# Mutating a minibinder against a YprB ribonuclease H-like protein

The target is a YprB ribonuclease H-like domain-containing protein from the Parcubacteria group.

Target sequence: MPNGMRKIVFDIETKNFLSEVEKIDLALVAIHDSLTDSYSSYLEEDLAKLWPILERADMLIGFNSDHFDIPILNKYYPGDLTKIKSLDILKEIKDSYGRRMRLRRAT

Starting binder: MKTEEEKLEELVEEFLENTEVKEPPREDVEELLEEAKEKGFSPKDVIRILRELREKPKNRKRLEAIYSLRIVIKEIMYEELEEEQ

Predicted structure:
């Protein structure tokens, strides 16, 4: 099916709750893959099956993911997930709000 | 007396009581978000509540339902951002 761009919307669950994100342990990754229009989940032992999917994605989409999900996943990934194009919805909301506030101040 | 946030938490928990729905229908999620909006909450507030819910991993169906719901909400939010551009 022609989707044009392969987008992976993802989310993680963690085993613990720590202020130091790099010390947080992963429990599960859940994704929606636009190529297959399917939802799947991966436990830590299943991550080897996840990596090829992320590597072939045109964009990863998450919420607060640049500061939370991606750094946590990077602990388990043998490369660098920050090289994959990522859209952080929370960051985009904040950037959009900031643009609108600056526009309103301009005369 | 219950706060508006406690009412939202109950709304979300009630939605999740259908733990056999791995892929919640898009329209059901849109209705949930509209009900949240009527209570004064945004989709990011619903995501925050879902992240704060404590679920033991003994029930995989419920865990999968929570993450599918969080994912569908993110898809709705992303599409709204695209429409604004």
């Amino acid at each position: 099916m022609p989707n044009g761009m392969r987008k992976i919307v993802f989310d993680i669950e963690t085993k613990n709750f720590l202020s130091e994100v790099e010390k947080i342990d992963l429990a599960l990754v859940a994704i929606h893959d636009s190529l297959t229009d399917s939802y799947s989940s991966y436990l830590e032992e299943d991550l080897a099956k996840l990596w090829p999917i992320l590597e072939r994605a045109d964009m990863l989409i998450g919420f607060n993911s640049d500061h939370f999900d991606i750094p946590i996943l990077n602990k388990y990934y043998p490369g660098d997930l920050t090289k994959i194009k990522s859209l952080d919805i929370l960051k985009e909301i904040k950037d959009s709000y900031g643009r609108r506030m600056r526009l309103r101040r301009a005369t | 007396m219950k706060t508006e946030e406690e009412k939202l938490e109950e709304l979300v928990e009630e939605f999740l009581e259908n733990t056999e729905v791995k892929e919640p229908p898009r329209e059901d999620v849109e209705e949930l978000l509209e009900e949240a909006k009527e209570k004064g909450f945004s989709p990011k507030d619903v995501i925050r509540i879902l992240r704060e819910l404590r679920e033991k991993p003994k029930n995989r169906k419920r865990l999968e339902a929570i993450y599918s719901l969080r994912i569908v909400i993110k898809e709705i939010m992303y599409e709204e951002l695209e429409e604004e551009q």

Every structure and outcome here is a computed prediction of the interface, and none is a laboratory measurement.

## Helix 4 and the target's strands

What does E64I do to the starting design? Binder E64, in helix 4, has no lasting contact with the target. Predicted binding is weaker, so the start remains the incumbent. Isoleucine finds no partner either. Binder R70 loses a hydrogen bond to the backbone of target I12, but the contacts offer no firm explanation.

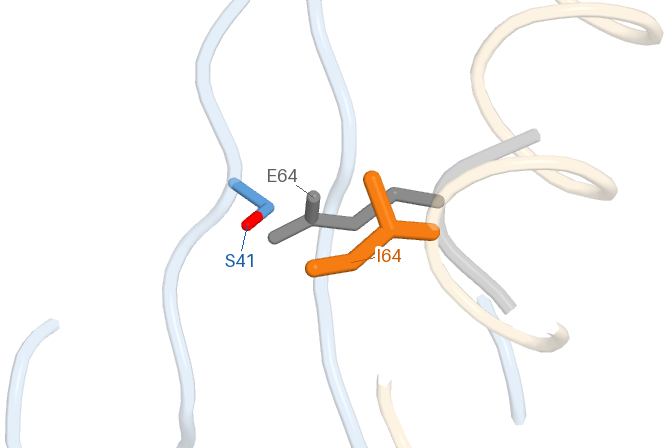
E64I near target S41, with the old side chain in gray, the new one in orange and target residues in blue. Dashes in these pictures mark polar contacts in a single prediction; the description keeps to bonds found in a majority of the models.

How does E64R/I71G fare? While E64 is unengaged, binder I71 rests against target V9, A30 and Y39. Predicted binding is far weaker, and the candidate has no reliable placement on the target. Glycine removes a hydrophobic side chain and destabilizes helices, making it the likelier cause, though E64R may contribute.

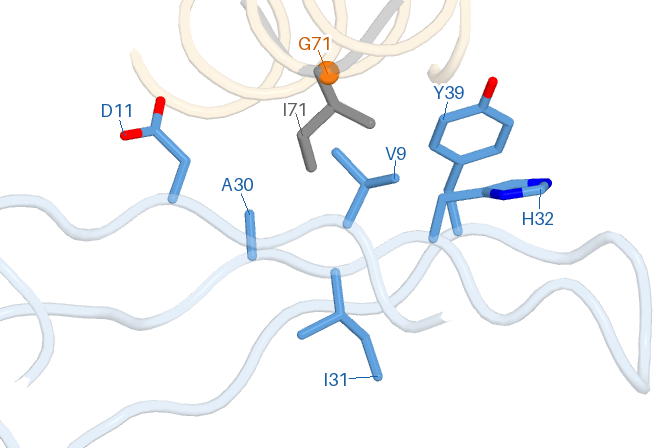
I71G, overlaid on the earlier design's pose, with target V9, D11, A30, I31, H32 and Y39.

What happens with Y78L? Binder Y78, late in helix 4, lies against target K7, I61 and L87. The mutation weakens predicted binding. Leucine keeps I61 and L87 but loses K7. Binder M77 gains target I93 and binder E82 pairs with K7, yet these apparently cannot replace the broad aromatic ring.

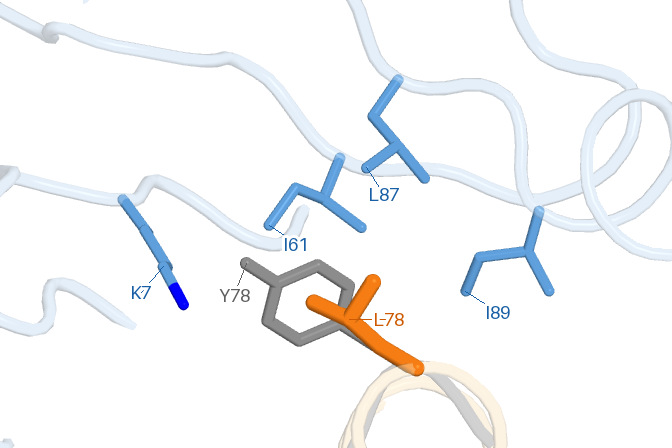
Y78L with target K7, I61, L87 and I89.

What about K22R/I71L? Binder K22 is a loop residue with no regular partner, and I71 covers target V9, A30 and Y39. Predicted binding is essentially unchanged, and the incumbent stays. R22 remains free, while leucine keeps the old contacts and adds target F10 and I31. Small gains and losses occur elsewhere. The patch seems to accept another aliphatic side chain of the same size.

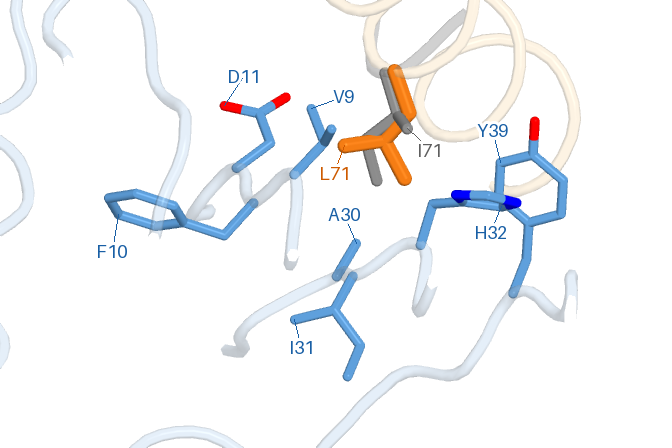
I71L with target V9, F10, D11, A30, I31, H32 and Y39.

## Around target D11 and F63

What follows from I47K/R70W? Binder I47, in helix 3, grazes target F63. Binder R70 lies against target D11, forms a salt bridge with it and hydrogen bonds to the I12 backbone. The candidate's predicted binding is much weaker, with no trustworthy pose. Putting a charge beside F63 or replacing D11's partner with a bulky ring could each be responsible.

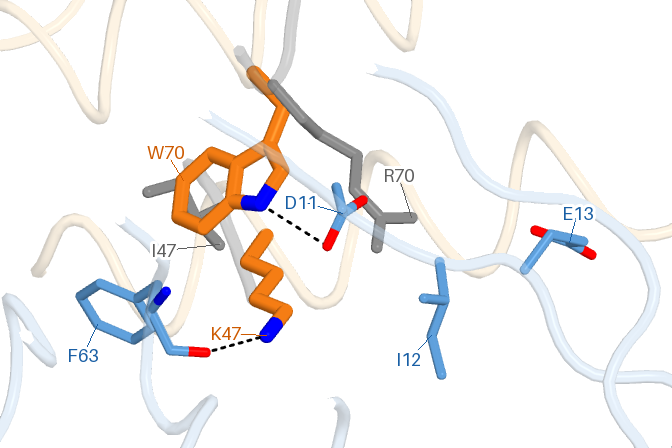
R70W and I47K with target D11, I12, E13 and F63.

How does R51V compare? Binder R51, in helix 3, forms a salt bridge with target D11 and a hydrogen bond to the F63 backbone. Predicted binding holds about level, and the mutation is not kept. Valine makes neither contact, and R70's backbone hydrogen bond also goes. R51 may be dispensable because binder R70 and K74 still pair with D11.

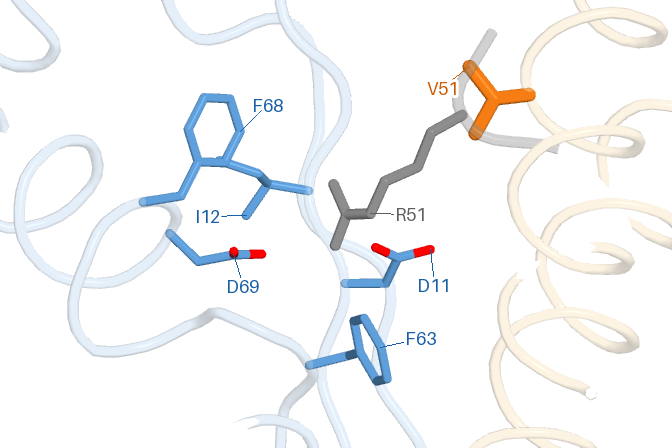
R51V with target D11, I12, F63, F68 and D69.

What does M77V bring? Binder M77 reaches from helix 4 to target F63 and I89. The result is weaker predicted binding, and the pose becomes uncertain. Valine is shorter and less suited to a helix, so it probably cannot span these hydrophobic residues as methionine does.

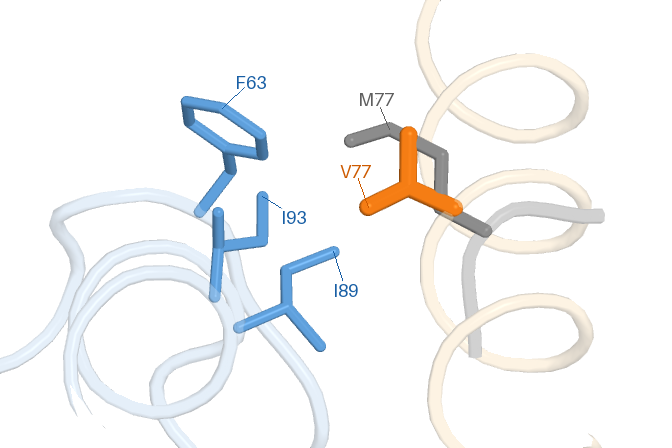
M77V with target F63, I89 and I93.

## Around target H32 and Y39

What is the effect of L63K/E75K, both in helix 4? Binder L63 has no persistent contact. Binder E75 touches target V9 and H32 and hydrogen bonds to H32 and Y39. Predicted binding is stronger, and this candidate becomes the incumbent. K63 forms a salt bridge with target E13, while K75 keeps the packing but drops the hydrogen bonds. Binder Y78 gains a hydrogen bond to target K7, and R70 loses its bond to I12. Added positive charge plausibly suits the acidic residues nearby, but neither mutation can be credited alone.

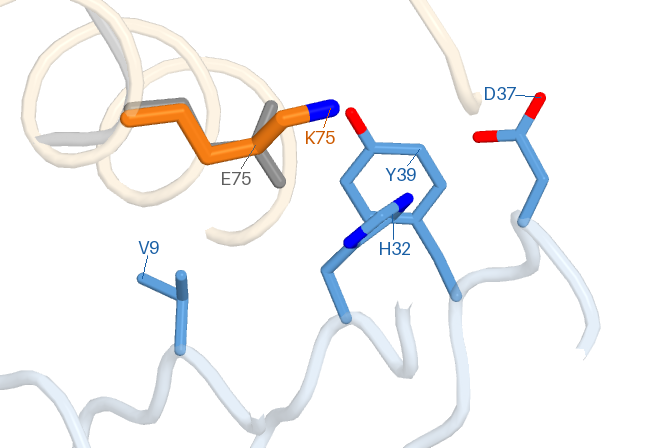
E75K with target V9, H32, D37 and Y39.

Where does E23P lead? Binder E23 sits in a loop, leaning on target Y39. Predicted binding strengthens, and proline is carried forward. It touches the same tyrosine, while binder Y67 loses a hydrogen bond to target E13. With no new partner to explain the gain, a stiffer loop or one less negative charge is a possible reason.

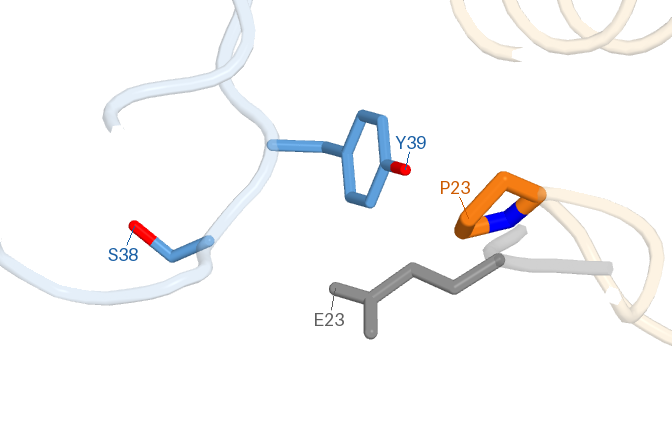
E23P with target S38 and Y39.

## The middle of the interface

How does the design respond to I47W? In the incumbent, binder I47 nestles against target F63. Predicted binding comes out weaker. Tryptophan still touches F63, and binder R54, E55 and K74 gain contacts, but binder Y67 leaves target A30. The large ring may nudge the helices out of their best fit.

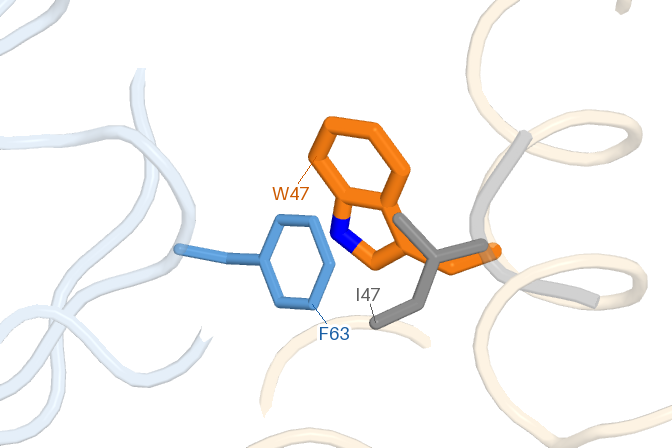
I47W with target F63.

What comes of I71E/E82M? Binder I71 now contacts target V9, F10, D11, A30 and Y39, and binder E82 forms a salt bridge with target K7. Predicted binding becomes far weaker, and no dependable pose emerges. A carboxylate on a hydrophobic patch beside acidic D11 should be costly, although the removal of K7's partner may also matter.

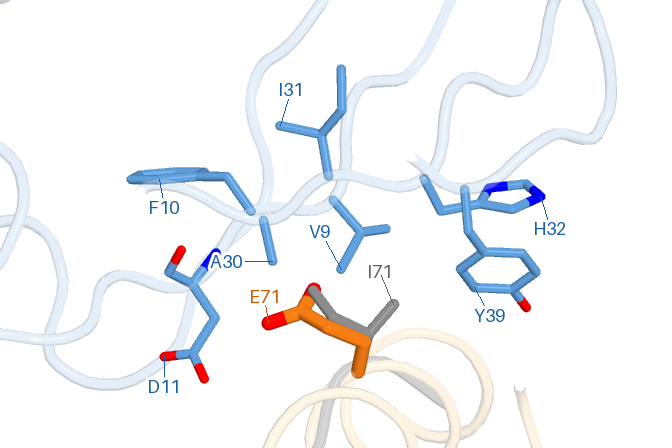
I71E, overlaid on the earlier design's pose, with target V9, F10, D11, A30, I31, H32 and Y39.

How does V72I turn out? Binder V72 touches only target Y39. There is no real change in predicted binding, so valine stays. Isoleucine meets the same ring, with minor shifts elsewhere, suggesting that the extra carbon has little to fill.

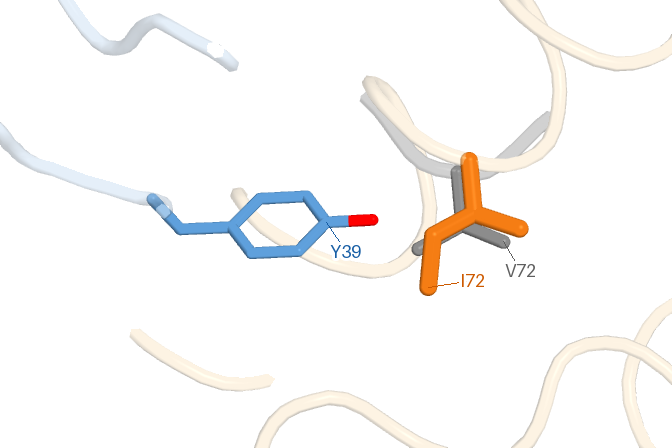
V72I with target Y39.

What does K74R change? Binder K74 runs along target V9, F63 and I89 and forms a salt bridge with D11. Predicted binding is weaker with arginine. It retains all those contacts and also presses on D11, while binder Y67 loses target A30. The bulkier tip may crowd this site.

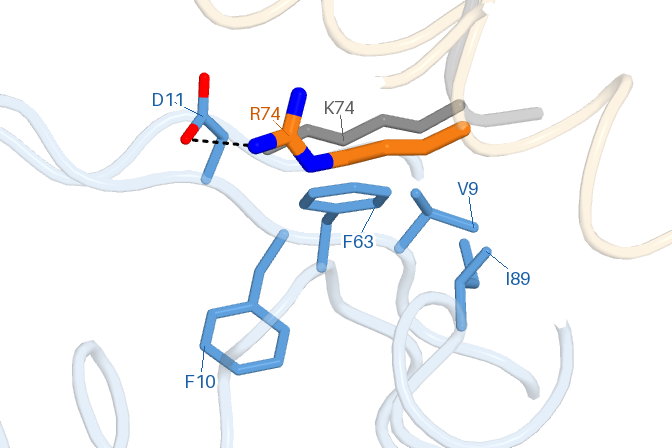
K74R with target V9, F10, D11, F63 and I89.

And I47K/R70Y? Binder I47 lies on target F63, and binder R70 pairs with target D11. Predicted binding is again far weaker, without a credible pose. Both candidates with an aromatic residue at 70 also carry I47K, so the loss of arginine cannot be separated from the added lysine.

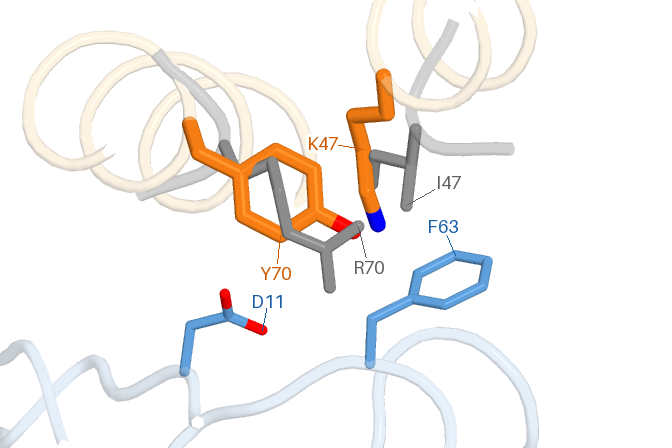
R70Y and I47K with target D11 and F63.

## Toward target E13 and F17

What happens with S68T? Binder S68, in helix 4, makes no sustained contact with the target. The candidate shows stronger predicted binding and takes over as incumbent. Threonine has no partner either, but binder R70 gains a salt bridge with target E13 and binder L81 reaches target I89. The effect is presumably indirect, perhaps a small adjustment in how the helix sits.

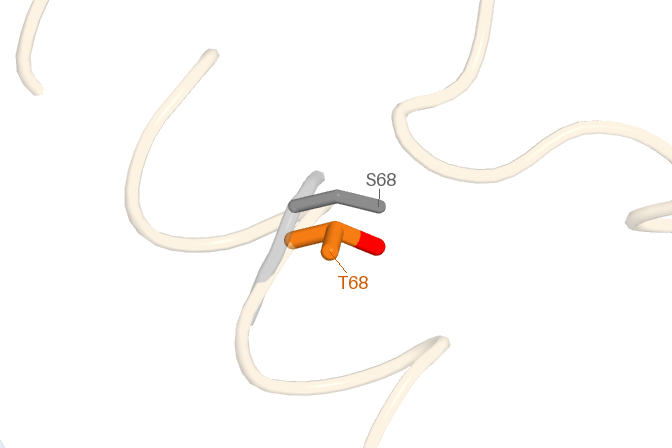
S68T, with no target residue close enough to be drawn.

How does Y67S fare? Binder Y67 spreads over target E13, L28 and A30. Predicted binding stays much the same, and tyrosine is retained. Serine only brushes target D11, E13 and A30. Binder R54 and R70 lose their salt bridges with E13, but R54 takes up D11 and the I12 backbone, which may compensate.

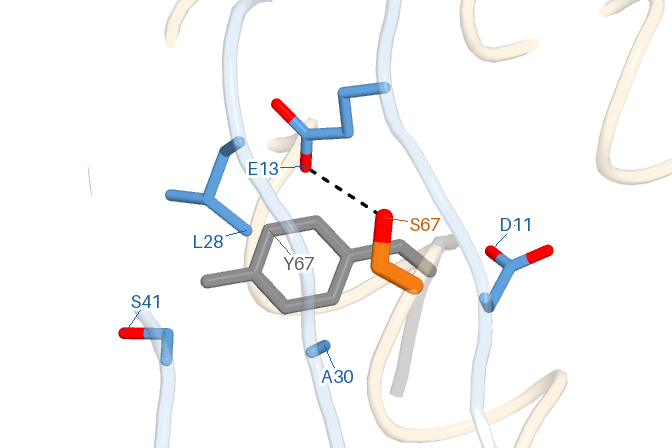
Y67S with target D11, E13, L28, A30 and S41.

What is the effect of E55K/K74T? Binder E55, in helix 3, has no stable contact, while binder K74 lies against target D11 and F63 and forms a salt bridge with D11. Predicted binding is stronger, and both mutations are kept. K55 and neighboring R54 settle on target F17, and T74 fits against target V9 and G62. A compact residue at 74 would be consistent with the arginine result, but the F17 contacts could equally explain the gain.

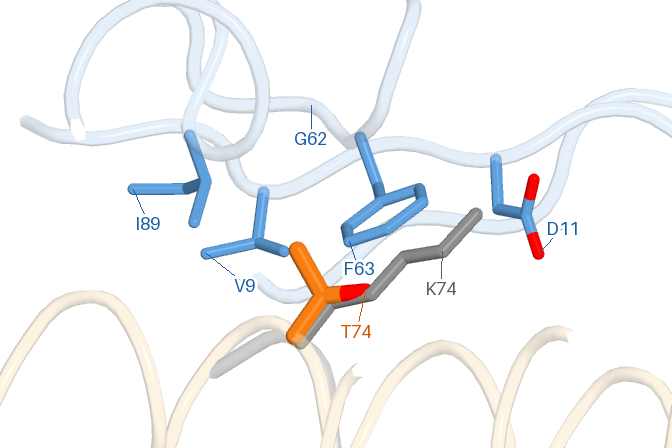
K74T with target V9, D11, G62, F63 and I89.

## The interface as a whole

The best design carries E23P/E55K/L63K/S68T/K74T/E75K. Its predicted binding is far stronger than that of the start, and its interface is modelled with confidence.

Final binder: MKTEEEKLEELVEEFLENTEVKPPPREDVEELLEEAKEKGFSPKDVIRILRELRKKPKNRKRKEAIYTLRIVITKIMYEELEEEQ

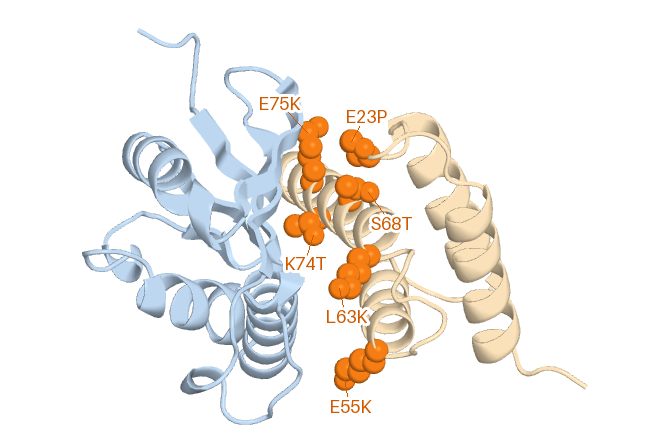
The final complex, with the target in pale blue, the binder in pale orange and side chains that differ from the start as orange spheres.

The predictions favor a helix that lays hydrophobic side chains across the target's strands and adjoining residues. Binder position 71 suits isoleucine or leucine over target V9, A30 and Y39. Position 77 prefers long methionine against target F63 and I89, and 78 prefers tyrosine across target K7, I61 and L87. At 47, isoleucine suits target F63 better than tryptophan does.

Around this core, the favored design is largely basic. Binder R70 pairs with target D11 and E13, binder R54 and K55 cover target F17, and lysines at 63 and 75 help as a pair. Proline at 23 and threonine at 68 are favored, as is threonine at 74 when accompanied by K55. Binder R51 and Y67 can each be shortened with little predicted effect, despite their contacts.

The predictions argue against shrinking 77 or 78, enlarging 47 or 74, and placing isoleucine at 64. The largest predicted losses come from paired mutations that put glycine or glutamate at 71, or that combine lysine at 47 with an aromatic residue at 70.